The target is a BTB domain-containing protein from Poales, possibly a single domain of it.

Target sequence: MAEFFAHMREASAQRIMIEDMEAAVFKAMLHFIYTDTVPELDLELEAVETMAQHLLVAGDRYGLDRLKVICEGTLSGGINIDTVATTLALAEQHNCSHLKAKCVEFIISTPAILDAVVATEGYKHLETSCPAVLTSIVLSMRGRN

Starting minibinder sequence: SNLLSLFRVSYIGSIPDPERAAEILRERYRGKGVSVSLRFEDGEWILTMNALVPKSEREEVVEDLIEIARPPQ

Here is the predicted structure of the unmutated complex.
Amino acid sequence: MAEFFAHMREASAQRIMIEDMEAAVFKAMLHFIYTDTVPELDLELEAVETMAQHLLVAGDRYGLDRLKVICEGTLSGGINIDTVATTLALAEQHNCSHLKAKCVEFIISTPAILDAVVATEGYKHLETSCPAVLTSIVLSMRGRN
Amino acid sequence: SNLLSLFRVSYIGSIPDPERAAEILRERYRGKGVSVSLRFEDGEWILTMNALVPKSEREEVVEDLIEIARPPQ
Repeated sequence: MAEFFAHMREASAQRIMIEDMEAAVFKAMLHFIYTDTVPELDLELEAVETMAQHLLVAGDRYGLDRLKVICEGTLSGGINIDTVATTLALAEQHNCSHLKAKCVEFIISTPAILDAVVATEGYKHLETSCPAVLTSIVLSMRGRN
Repeated sequence: SNLLSLFRVSYIGSIPDPERAAEILRERYRGKGVSVSLRFEDGEWILTMNALVPKSEREEVVEDLIEIARPPQ
């Protein structure tokens, strides 16, 4: 009878579950540990940029320096208006100096790109949490003609 | 502090328009490492979202998920 009540309650109730890591990210990380490869990043899918961001964070968390380098390379090649501000924040917090430079270069490349990036939700995070990054953007603009 | 971190959260229950709920979440979190998936199991929807957000914003993410997924009243 307790099992019946638990079943009825669970079937009719909405629930929120919070998990630590996505299974696909964990599987990719394990595959890397065993094979030294990340085939998920060789795909030509929209989701590759997001997967590279997730693996950069996971790789740094678990001290997988070579995975981190692979993710930096993928992210450097996939820089775009929608994601660059978030990628730049990740580059700063995970000490990815080459990726940081690539993101700043993209952001300041034209006034149209700068305006579009400033309007993104990722840029709002930079303004509130990463003021040193904003200084880097301003200084890089000053160095241009 | 306000560092970006991976946040994975699922809403499990009745969702009147699950495909639309998923698209609203993808757009609201666009550029923040978002991925959204749907499964239907045992008469319930499982709407799962991953995103790169600061820990301080996790409660807001959960509130967005509930607001977007819940049946209208």

None of these binders has been made or assayed, so every structure and binding effect is a prediction.

The first variant carries V34F, in a binder loop, and predicted affinity falls sharply. V34 only grazes the target's T50, and with phenylalanine the binder can no longer be placed reliably on the target. So slight a contact does not explain the loss, though valine may help shape the loop.

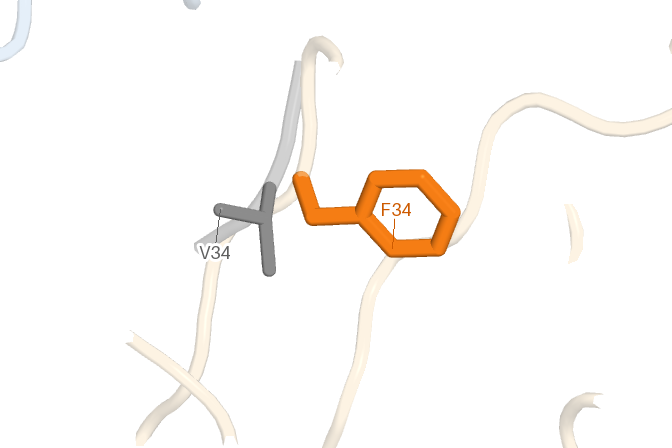
V34F laid onto the earlier design's pose, with the old side chain gray and the new one orange; target residues, blue in other close-ups, are too distant to draw. The close-ups each come from a single predicted structure, whose polar contacts are dashed; the text follows the consensus of the predictions, so the two can differ.

L4Y, in the binder's first strand, makes predicted affinity fall steeply. L4 rests against the target's helical residues L90 and H125, and its backbone hydrogen-bonds to Q93. The variant has no dependable binding mode, which suggests that this site cannot accommodate a larger ring with a polar tip.

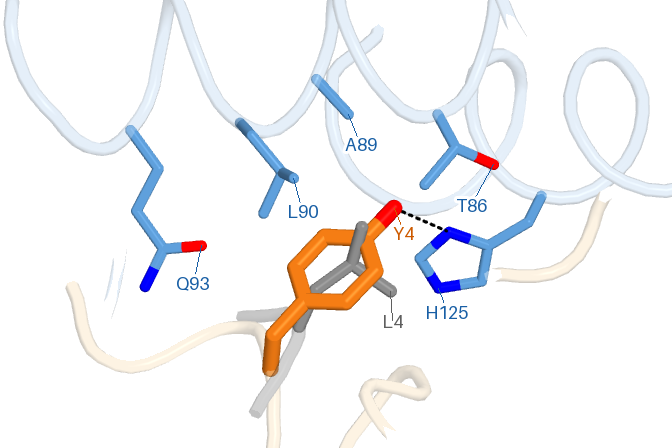
L4Y with target residues T86, A89, L90, Q93 and H125.

With the loop substitution K32L, predicted affinity rises. Lysine lies against the target's E121, whereas leucine reaches both E121 and H125, probably offering the histidine ring a better nonpolar partner. Binder R30 gains a salt bridge to target D82, and binder L52 meets target T86. Binder L4 shifts from target L90 to A89, and binder N2 loses its hydrogen bond to target S129. K32L is carried forward in the best design so far.

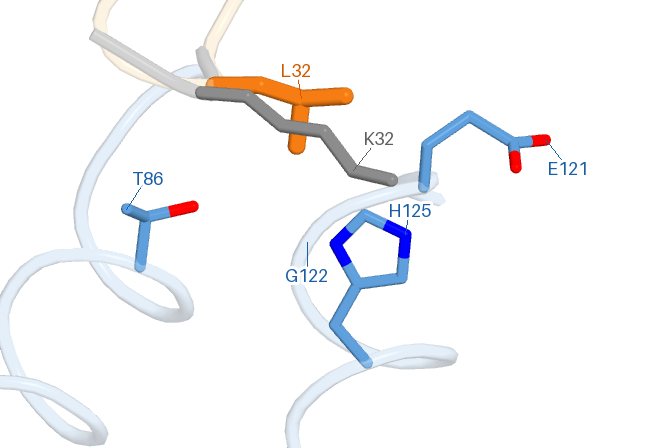
K32L with target residues T86, E121, G122 and H125.

Combining L6P, Y11F and G13F in the first strand makes predicted affinity fall. Position 6 trades the target's H54 for V57, F11 keeps target I16 but loses Q14, and F13 finds no stable partner. Proline lacks a backbone NH and often disrupts strands, so it is a plausible cause, but this variant cannot separate the substitutions.

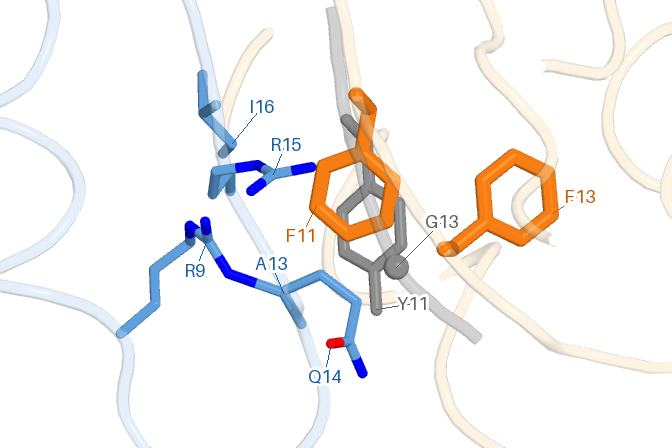
Y11F and G13F with target residues R9, A13, Q14, R15 and I16.

R70N, in a loop near the binder's C-terminus, leaves predicted affinity about level. Both side chains merely brush the target's Q14, so the positive charge seems to contribute little. The substitution is not kept.

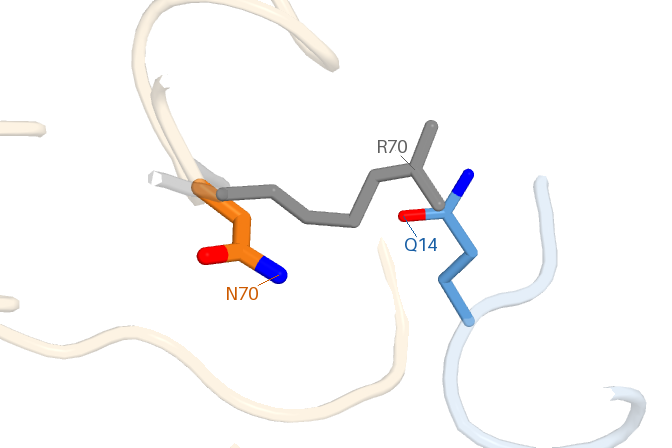
R70N beside target residue Q14.

Predicted affinity falls with S35Y, in the second strand. Serine sits at the edge of contact with the target's E22, T50 and H54, while tyrosine settles against none of them. A small polar side chain may fit beside these residues where an aromatic ring must turn away.

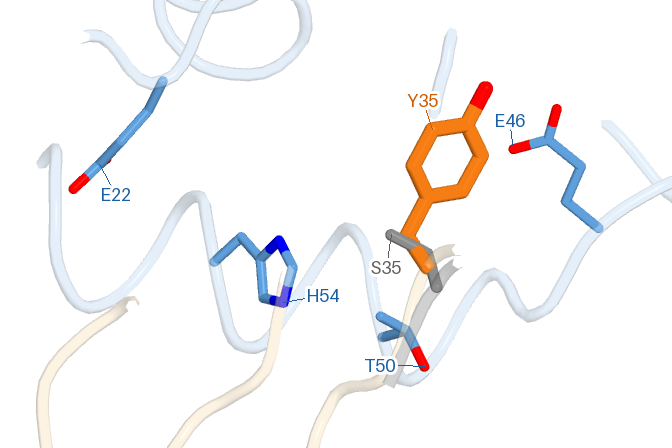
S35Y with target residues E22, E46, T50 and H54.

The next variant has I12T, in the first strand, and predicted affinity holds steady. Threonine gives up isoleucine's packing against the target's R15 and M17 but preserves the backbone hydrogen bond with R15. Both residues are β-branched and suit a strand, so backbone pairing may matter more here than side-chain packing. The binder keeps I12.

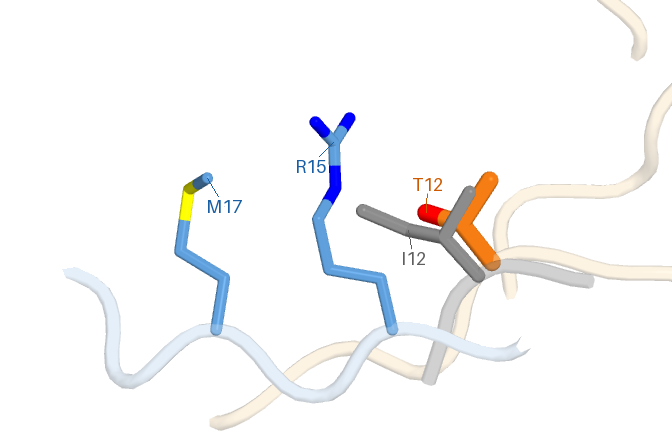
I12T with target residues R15 and M17.

When L32F enlarges the loop leucine, predicted affinity falls. Phenylalanine still meets the target's E121 and H125 and adds G122. However, binder L4 loses target A89, binder L52 loses target T86, and binder E57 loses a hydrogen bond to target H125. The ring appears to win its extra contact by displacing its neighbors.

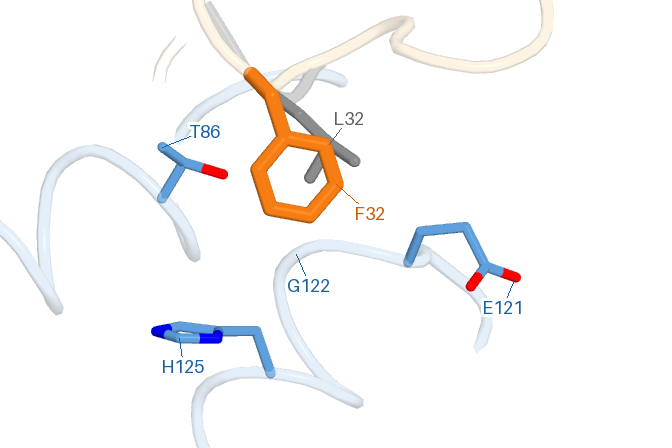
L32F with target residues T86, E121, G122 and H125.

Y11F on its own leaves predicted affinity essentially unchanged. Removing the hydroxyl removes the hydrogen bond to the target's Q14, but the ring still lies against Q14 and I16. That bond therefore looks dispensable, and the earlier loss with L6P, Y11F and G13F is unlikely to stem from Y11F alone. Tyrosine stays.

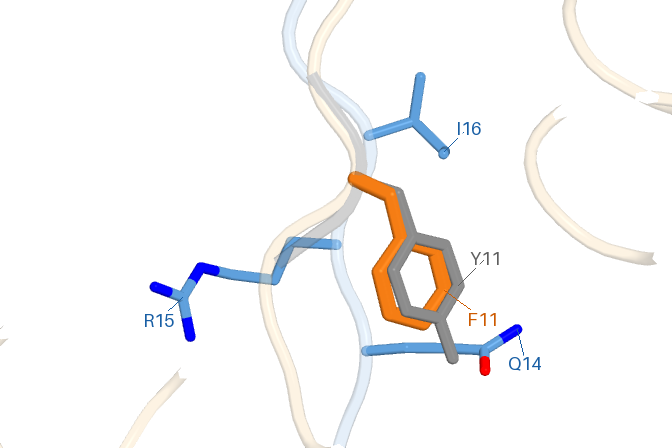
Y11F with target residues Q14, R15 and I16.

A variant joining L4F and V9L in the first strand with V34A in the loop sees predicted affinity fall sharply. Beforehand, L4 nestles against the target's A89 and H125, V9 skims target I16, M17 and I18, and V34 grazes target T50. Afterward, no trustworthy complex emerges. The result echoes L4Y in placing a ring at position 4, although either valine substitution could also be responsible.

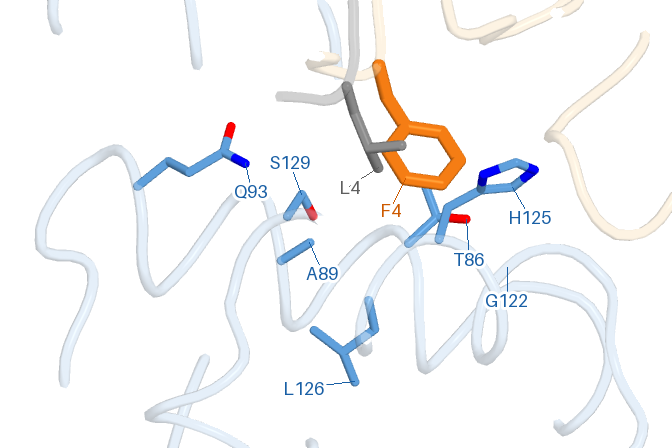
L4F among target residues including T86, A89, Q93 and H125.

With Y11H in the first strand, predicted affinity falls. Histidine retains both the hydrogen bond to the target's Q14 and the packing against Q14 and I16, so the contacts alone do not explain the drop. Since phenylalanine is tolerated, a reasonable inference is that target I16 favors a larger, more hydrophobic ring than imidazole.

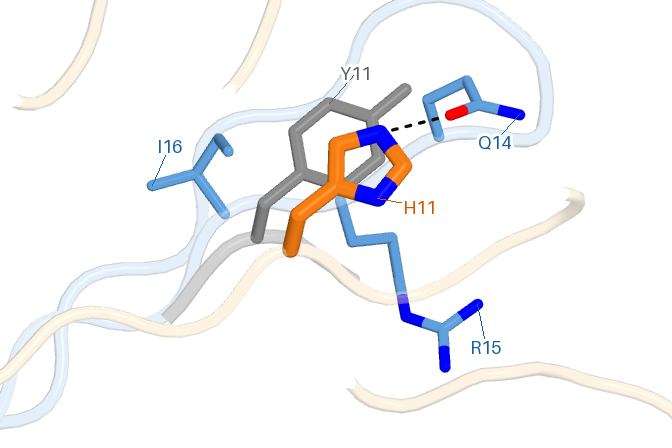
Y11H with target residues Q14, R15 and I16.

Predicted affinity scarcely moves with N2R, in the N-terminal loop. Asparagine hovers near the target's T128 and S129, and the longer arginine lies against T128. This peripheral contact is probably too exposed to add much, and N2 is retained.

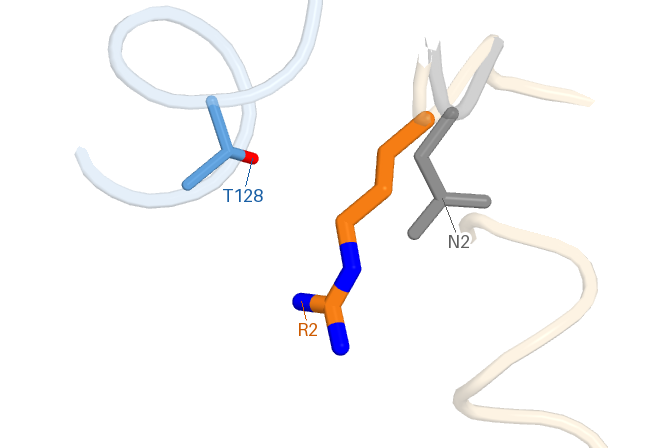
N2R beside target residue T128.

S10F, in the first strand, causes predicted affinity to fall. The backbone hydrogen bond with the target's M17 survives, and the ring adds packing against M17 and E19, so no lost contact accounts for the result. One possibility is that the ring shields the charge of target E19 from water without supplying a polar partner.

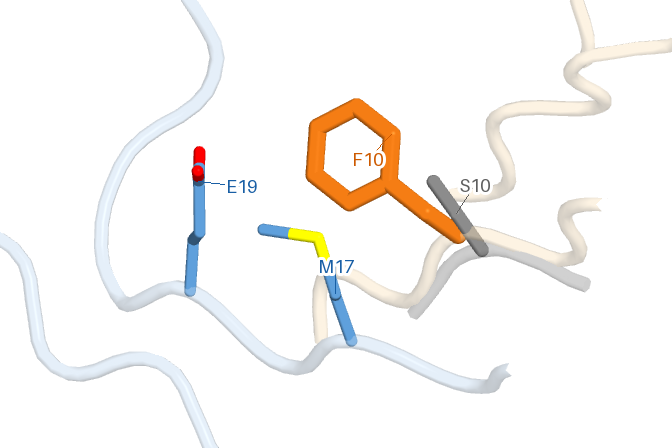
S10F with target residues M17 and E19.

When L6Y and R8Y in the first strand accompany I66V in the second helix, predicted affinity falls. Y6 keeps leucine's contact with the target's H54, adds V57, and hydrogen-bonds to the backbone of Q53 and H54. Y8 maintains backbone pairing with target E19 and adds M21, but forfeits arginine's salt bridge to E19. V66 still touches target I16. Losing a positive charge beside an acidic loop may outweigh the gains, though no substitution is isolated here.

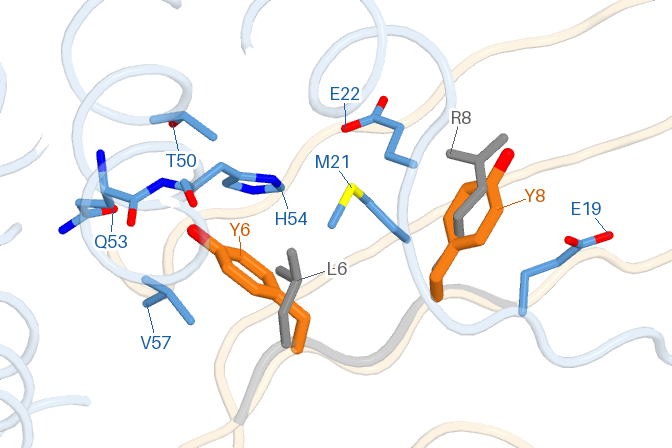
R8Y and L6Y among target residues including E19, M21, E22, Q53, H54 and V57.

Another variant combines L6A in the first strand, S14H in the following loop and I66T in the second helix, and predicted affinity rises. The smaller A6 and T66 now only skim the target's H54 and I16, respectively, and position 14 has no lasting target contact before or after.

The gains appear elsewhere. Binder L4 regains target L90, and the backbone of binder N2 hydrogen-bonds to target S129. Binder R8 exchanges its salt bridge with target E19 for a hydrogen bond to the backbone of D20, while binder L52 loses target L90. Trimming side chains may let the binder settle more comfortably, but no single substitution can take the credit. All three join K32L in the best design so far.

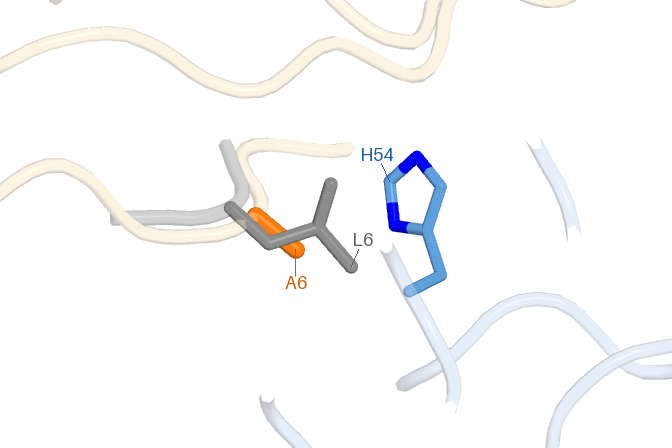
L6A beside target residue H54.

With N2R in the N-terminal loop, V9N in the first strand and V62I in the second helix, predicted affinity falls a long way. R2 touches the target's S129 without the former backbone hydrogen bond, N9 meets target I16 as well as I18, and I62 keeps valine's contact with target I16. Meanwhile, binder L4 loses target A89 and H125, and binder F7 loses target I18. N2R was neutral in an earlier background, and a polar amide is costly to bury against isoleucines, so V9N is a likely but unproven cause.

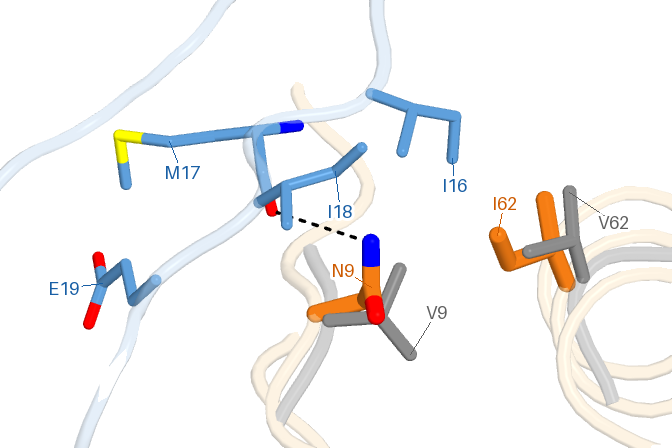
V9N and V62I with target residues I16, M17, I18 and E19.

The best design overall carries L6A, S14H, K32L and I66T. Its predicted affinity is far above that of the starting design, and its interface is modelled with confidence.

Final sequence: SNLLSAFRVSYIGHIPDPERAAEILRERYRGLGVSVSLRFEDGEWILTMNALVPKSEREEVVEDLTEIARPPQ

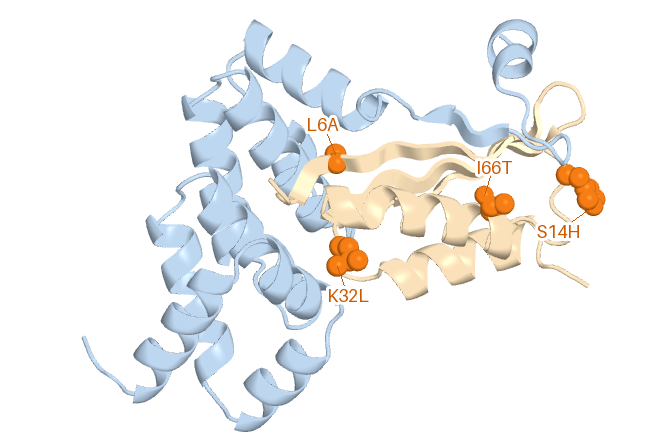
The final complex, with the target pale blue, the binder pale orange and the side chains changed by L6A, S14H, K32L and I66T as orange spheres.

The predictions favor a binder that engages two parts of this target. One is the stretch from target Q14 to E22, where the backbones of binder R8, S10 and I12 pair with E19, M17 and R15. Along this binder strand, the favored side chains are tyrosine or phenylalanine rather than histidine at 11, serine rather than phenylalanine at 10, and either isoleucine or threonine at 12. Combined variants suggest, less firmly, keeping arginine at 8 beside the target's acidic loop and valine at 9 against target I18.

The other part is the target's helical surface around A89, L90, E121 and H125. It favors leucine at binder positions 4 and 32, with binder R30 forming a salt bridge to target D82 nearby. The predictions also favor keeping the binder's V34 and S35, and they support alanine at 6 and threonine at 66 as a set with H14. The main thing to avoid is added aromatic bulk: predicted affinity falls when a ring is introduced singly at binder position 4, 10, 32, 34 or 35, even where it touches more of the target.